# Designing a nanobody against a helicase associated domain-containing protein

The target was a helicase associated domain-containing protein from Streptomycetaceae, possibly a single domain of it.

Target sequence: MAFRSAVSAPAAAGPEVSHAEKEQRNLATAAQFRAREGHLNVPRKHKETLALPDGTTVEVGLGLFITNSRSHCGDIPAARAARLTELGMRWA

Starting nanobody, numbered sequentially like the target: QVQLQESGGGLVQAGGSLRLSCAASGSDISNALVGWYRQAPGKQREFVAISTKSETDYAGSVKGRFTISRDNAKNTVYLQMNSLEPEDTAVYYCNVIGRGGEYWGQGTQVTVSA

In silico complex, binder last:
Amino acid sequence: MAFRSAVSAPAAAGPEVSHAEKEQRNLATAAQFRAREGHLNVPRKHKETLALPDGTTVEVGLGLFITNSRSHCGDIPAARAARLTELGMRWA
Amino acid sequence: QVQLQESGGGLVQAGGSLRLSCAASGSDISNALVGWYRQAPGKQREFVAISTKSETDYAGSVKGRFTISRDNAKNTVYLQMNSLEPEDTAVYYCNVIGRGGEYWGQGTQVTVSA
Repeated sequence: MAFRSAVSAPAAAGPEVSHAEKEQRNLATAAQFRAREGHLNVPRKHKETLALPDGTTVEVGLGLFITNSRSHCGDIPAARAARLTELGMRWA
Repeated sequence: QVQLQESGGGLVQAGGSLRLSCAASGSDISNALVGWYRQAPGKQREFVAISTKSETDYAGSVKGRFTISRDNAKNTVYLQMNSLEPEDTAVYYCNVIGRGGEYWGQGTQVTVSA
């Protein structure tokens, strides 16, 4: 039996992340940012690192998420609007 | 200039109902983000209900008892409050966010007696 050394490759991407999972990740990073910084004045280009339950991490474009949510505040999902408002979102 | 005029508050016994109104002038609310917030004495202002153009959501403490709605023809936002409890006692504020900015009403008192 030949013994083989295993080289860690980056984990292959699993199935595409659903829209619901992307939304949950965005909101989780908003909560994480708020807890750390005390506000949601997120720079547009800011990316927030989120630890996943399996121990890996992803970068989330939180700045863009916040900016786009503000720009479309009358058209985003109501649950998103409610959660961001609870987190101290400045809508204007 | 945008103005919000709240009405419908008052004193009600536990288990009762009230309907709050928020009439907006100077801006069309049809595409606005609108909401209701409340502040009890000695507490921070808290979220109650929110409405986008097509969807609504609620704080957990009022879900199933309170309903936000809007009448775009009257440019008015409503909060129907059923099964009121003494813990719902607060000043209730209307909030409208649109392209022209963020606006708040001056508040209407709701008092729920045991």

All structures and binding effects described here are model predictions, and experiments might show something different.

## 1. I50Y

The first candidate, I50Y in the nanobody's CDR2, was disfavored by the calculation. I50 had rested against A81 and A82 on a target helix, and with tyrosine there the complex could no longer be placed reliably. Alanines present a shallow, nonpolar surface that suits an aliphatic side chain, and a phenol ring may have been too bulky for the gap.

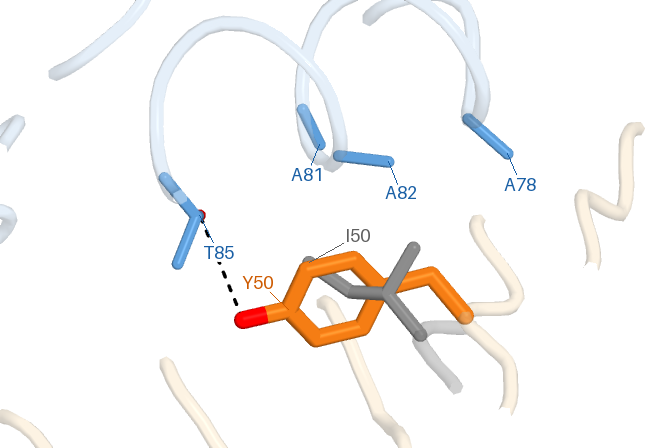
The nanobody's I50Y mutation near target A78, A81, A82 and T85, with the old side chain in gray, the new one in orange and target residues in blue. Dashes in these pictures mark polar contacts in a single prediction; the text counts only contacts that most of the models share.

## 2. D57R

D57R, also in CDR2, ranked lower than the starting design. The aspartate had lain against target A78 and A79, whereas the arginine variant had no dependable binding geometry. No salt bridge was lost, so the cost could have come from the added length as easily as from the reversed charge.

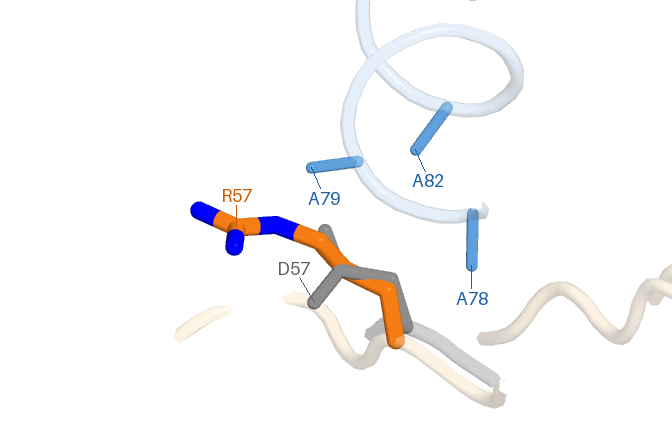
D57R shown with target A78, A79 and A82.

## 3. T52L

The predicted effect of T52L was strongly negative. This CDR2 threonine had touched target A78, and with leucine the model failed to settle on a binding mode. Leucine is larger and has neither the hydroxyl nor the β-branch of threonine, so either shape or polarity might have mattered.

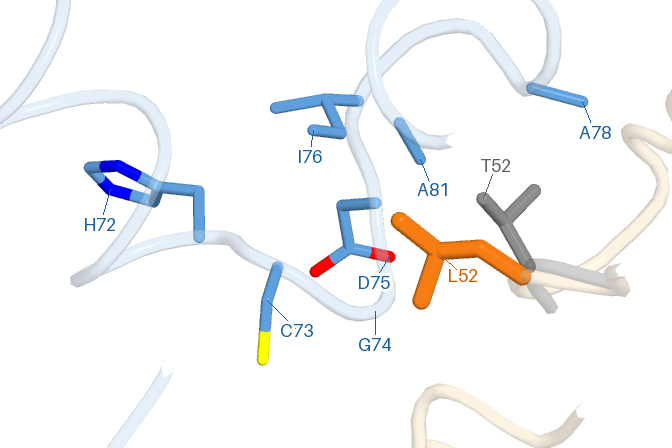
T52L laid onto the earlier design's pose, among target residues H72 to I76, A78 and A81.

## 4. T52A

With T52A the modelled interaction got weaker, though by less than with leucine. The threonine's contact with target A78 again gave way to an uncertain pose. Since a smaller residue also did harm, crowding could not be the whole story, and I suspect that threonine's particular size and hydroxyl both suited the site.

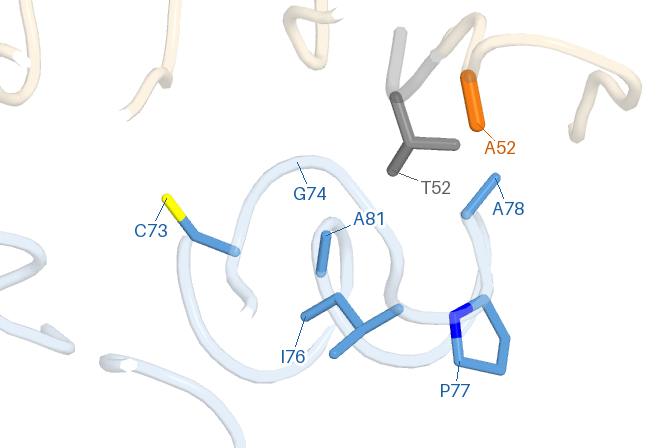
T52A beside target C73, G74, I76, P77, A78 and A81.

## 5. N31R and K53Q

Combining N31R in CDR1 with K53Q in CDR2 was predicted to be tolerated, ranking about level with the starting design, which was retained. Nanobody position 31 only grazed target G74, before and after. Q53 kept the lysine's backbone-to-backbone hydrogen bond with G74 and replaced its salt bridge to target D75 with a hydrogen bond. A neutral polar partner for D75 therefore seemed adequate, at least alongside R31.

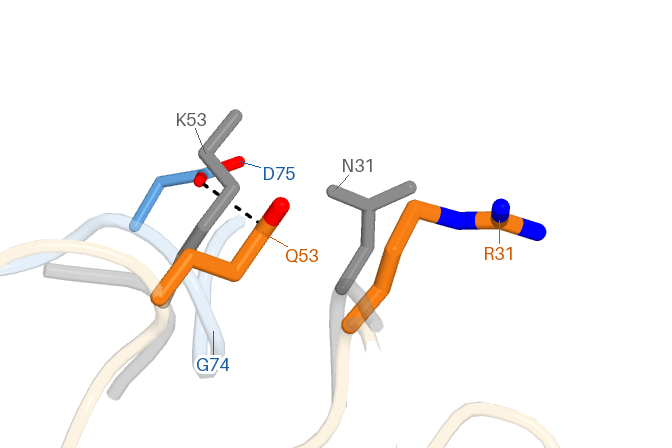
K53Q and N31R with target G74 and D75.

## 6. K53R and E55F

The CDR2 pair K53R and E55F ranked far lower. K53 had engaged target G74 and D75, E55 had hydrogen-bonded to the backbone of target A78, and the variant yielded no trustworthy pose. Arginine preserves the positive charge, while a phenylalanine side chain cannot make glutamate's hydrogen bond. That made E55F the likelier culprit, although this candidate could not separate the two.

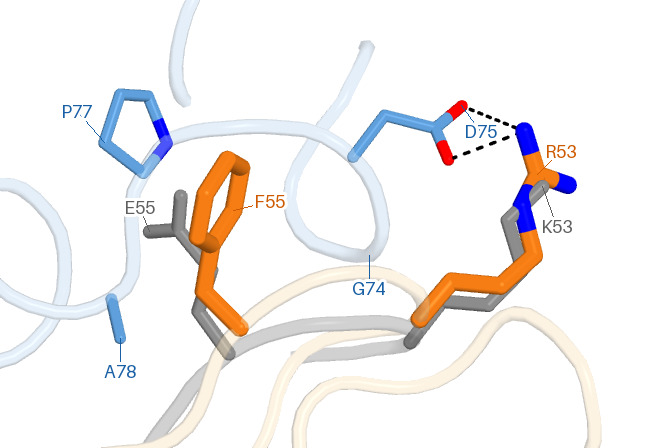
K53R and E55F near target G74, D75, P77 and A78.

## 7. T52F and D57M

T52F together with D57M was predicted to be severely damaging. Both original residues had contacted target A78, with D57 also reaching A79, and their replacements left the docking unresolved. Two larger hydrophobic side chains may have overfilled the space around the start of the target helix, but their separate contributions were unknown.

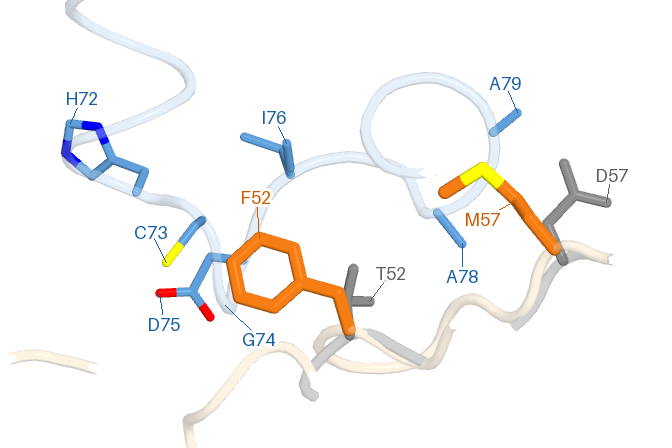
T52F and D57M laid onto the earlier design's pose, with target residues H72 to I76, A78 and A79.

## 8. K53L and D57I

The calculation heavily disfavored K53L with D57I. Where K53 had paired with target D75 and D57 had met A78 and A79, no reliable arrangement emerged. Unlike glutamine, leucine offers the D75 carboxylate no hydrogen bond donor in its side chain. That was a plausible cost, though the isoleucine at 57 could equally have contributed.

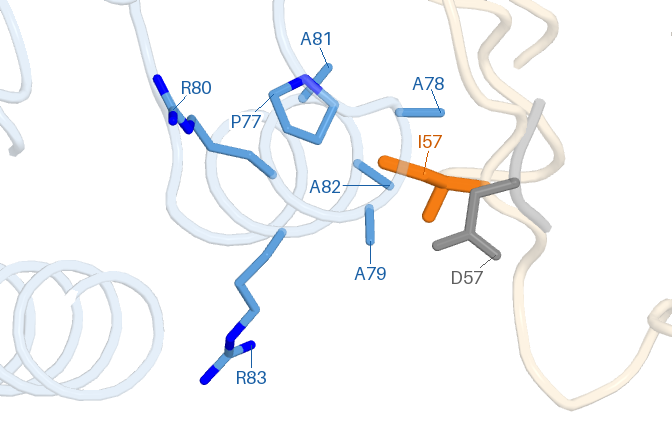
D57I laid onto the earlier design's pose, beside target residues P77 to R83.

## 9. V34M

V34M in CDR1 was favored by the calculation, and this candidate became the best design so far. Neither valine nor methionine made a persistent contact with the target. Elsewhere, the nanobody's framework residue F47 gained a contact with target T85, while its L33 lost one with target A81. Position 34 usually points into a nanobody's core, so methionine may have adjusted how the binding face was presented.

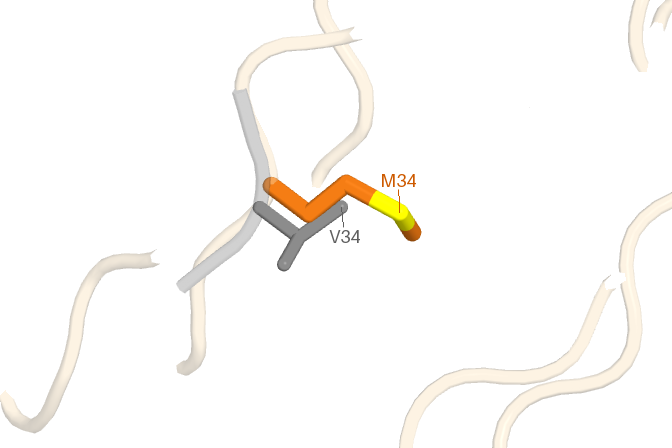
V34M, with no target residue close enough to be drawn.

## 10. T52K and R99G

On the V34M background, T52K with the CDR3 mutation R99G had a negative predicted effect. Position 99 had no lasting target contact in either form. In place of threonine's contact with target A78, K52 lay along D75 and hydrogen-bonded to the backbone of G74, D75 and I76.

The pose shifted as well. Nanobody L33 gained target A81, I50 gained A78, and F47 formed a hydrogen bond involving backbone with E86. However, L33 left W91, F47 left T85, and K53 lost its backbone bond to G74. The lysine's new bonds may have come at the expense of the original fit, although R99G was not tested separately.

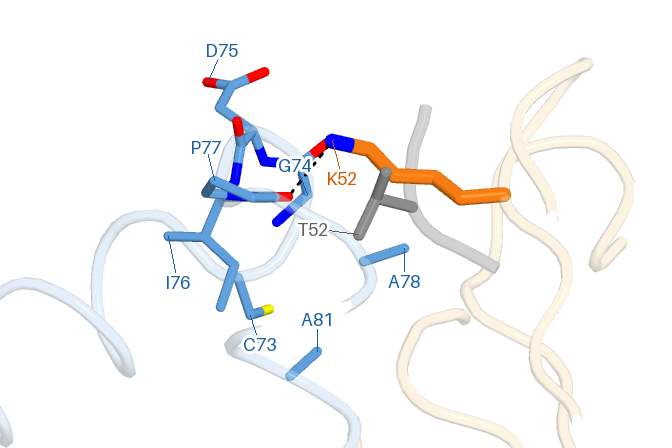
T52K among target residues C73 to A78 and A81.

## 11. I50F and I97L

I50F paired with I97L in CDR3 ranked well below the best design so far. I50 had covered target A81 and A82, and I97 had sat against C73 and W91, but the variant could not be docked with any certainty. The result echoed I50Y in suggesting that an aromatic ring fitted poorly over the two alanines, though the altered branching at 97 may have added to the loss.

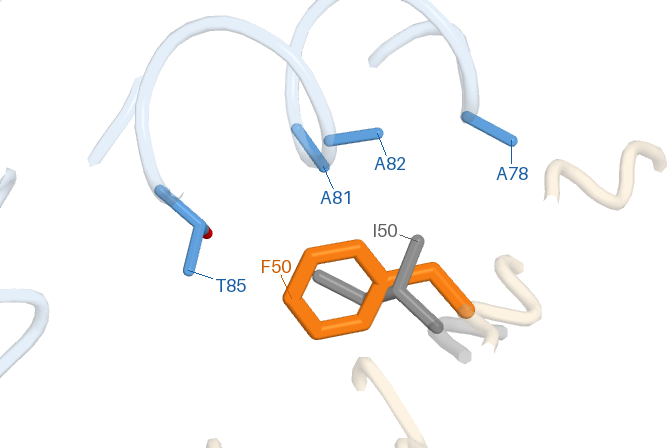
I50F facing target A78, A81, A82 and T85.

## 12. T56A and G101R

T56A in CDR2 with G101R in CDR3 was predicted to be advantageous, and both joined V34M in the best design so far. Before and after, position 56 only brushed target A78, and position 101 only brushed A92. The visible gain was at nanobody T52, which now leaned on target I76 and hydrogen-bonded to its backbone. A small resettling of CDR2 could account for this, but neither mutation could be credited alone.

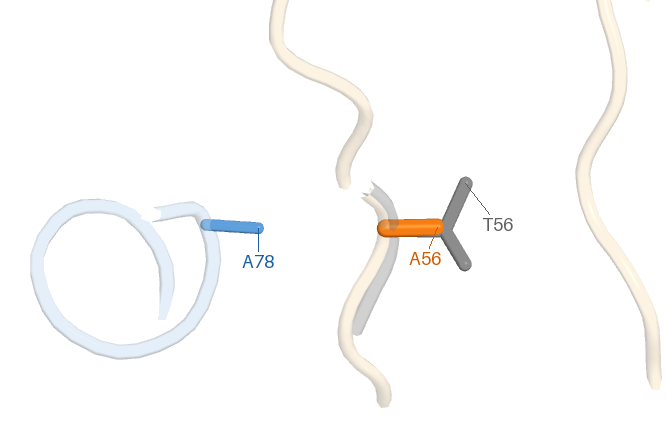
T56A next to target A78.

## 13. I97W

The modelled interaction became much weaker with I97W. Isoleucine had contacted both target C73 and W91, whereas tryptophan kept only W91, and the hydrogen bond from nanobody T52 to target I76 disappeared. The compact isoleucine probably fitted between its two partners in a way that a broad, rigid indole could not.

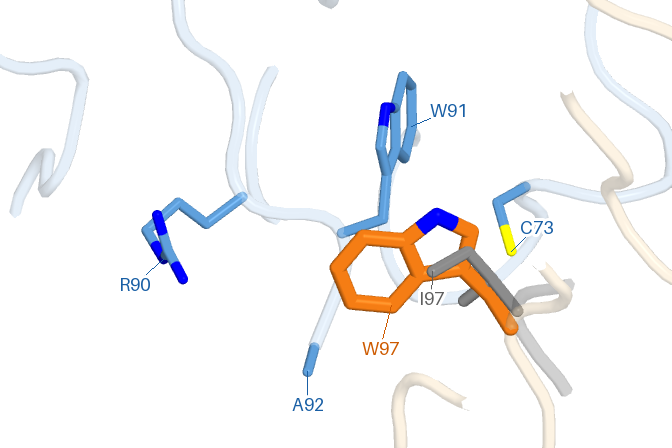
I97W with target C73, R90, W91 and A92.

## 14. A32N

A32N in CDR1 ranked higher and was carried forward with the three mutations already kept. Asparagine, like alanine, made only glancing contact with target G74, and nanobody T52 lost its hydrogen bond to the I76 backbone. The contacts did not explain the gain, though they showed that a design could advance without that bond.

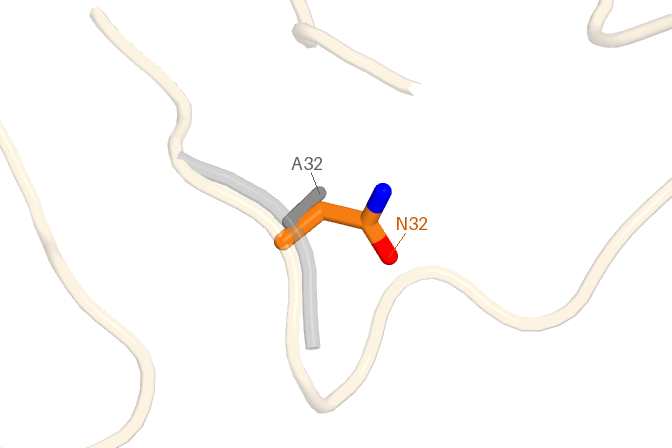
A32N, with no target residue near enough to appear.

## 15. E55L

E55L was strongly disfavored relative to the best design so far. Glutamate had hydrogen-bonded to the backbone of target A78, which leucine scarcely reached. A78 begins a helix, where backbone NH groups lack their usual partners and a carboxylate makes a good cap. Losing such a cap would explain this result and would also fit the earlier candidate containing E55F.

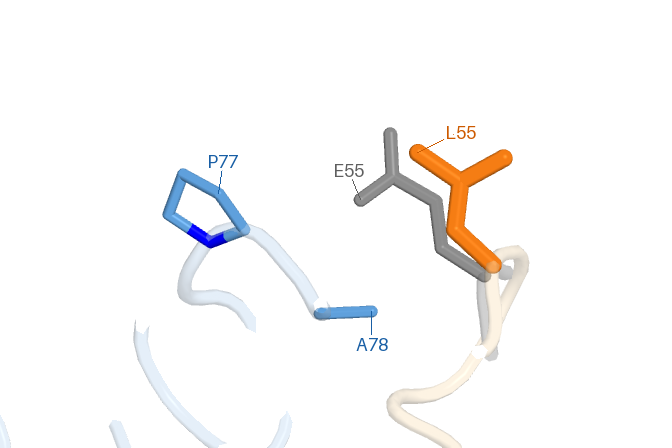
E55L beside target P77 and A78.

## 16. I50G and T52S

For I50G with T52S, the predicted effect was large and negative. G50 gave up isoleucine's contacts with target A81 and A82 and only skimmed A78. S52 touched target D75 instead of G74, I76 and A78. The nanobody shifted, bringing its L33 and F47 onto A78 and its Y37 onto A82, while L33 lost W91 and both aromatic residues lost T85. Trimming two central side chains probably removed the shape that held the partners in register, and keeping a hydroxyl at 52 did not rescue the pair.

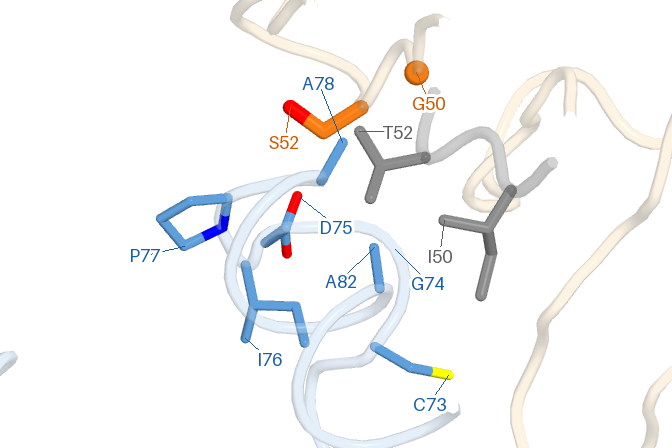
T52S and I50G with target residues C73 to A78 and A82.

## The best design

The best design overall carried A32N, V34M, T56A and G101R. It ranked far higher than the starting nanobody, and its interface was predicted with confidence.

Final sequence: QVQLQESGGGLVQAGGSLRLSCAASGSDISNNLMGWYRQAPGKQREFVAISTKSEADYAGSVKGRFTISRDNAKNTVYLQMNSLEPEDTAVYYCNVIGRGREYWGQGTQVTVSA

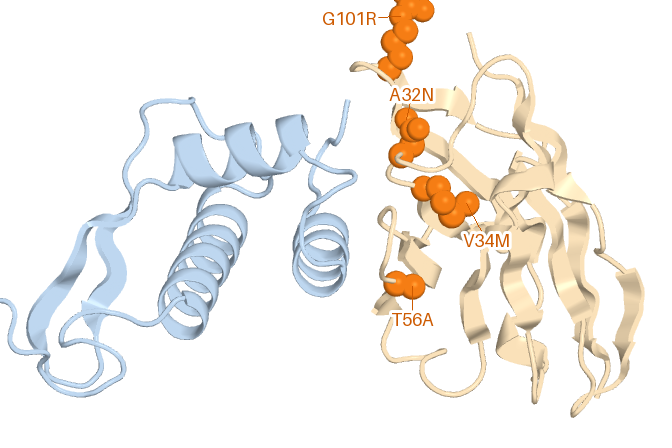
The whole final complex, with the target in pale blue, the nanobody in pale orange and the side chains that differ from the start as orange spheres.

## What the predictions favor for this target

The predictions favored a close fit of modest side chains against the target's C73 to P77 loop and the alanine-rich helix after it. In CDR2, that meant isoleucine at 50 over target A81 and A82, threonine at 52 against G74, I76 and A78, and the short aspartate at 57 beside A78, A79 and A82. Two polar anchors accompanied them: E55 bonded to the A78 backbone, and K53 bonded to the G74 backbone and paired with D75. Glutamine appeared acceptable at 53 in the one combination tried.

Around that center, the aliphatic L33 and I97 covered target C73 and W91. The framework aromatics lay along the helix, Y37 at target T85 and F47 at A82, T85 and E86.

The calculations argued against aromatic rings at 50, tryptophan at 97, arginine at 57 and hydrophobic replacements for the polar anchors. Every candidate that altered 50, 52, 55, 57 or 97 ranked lower, although several carried two mutations. The predicted gains came from keeping these contact residues and varying positions at the rim of the interface or behind it.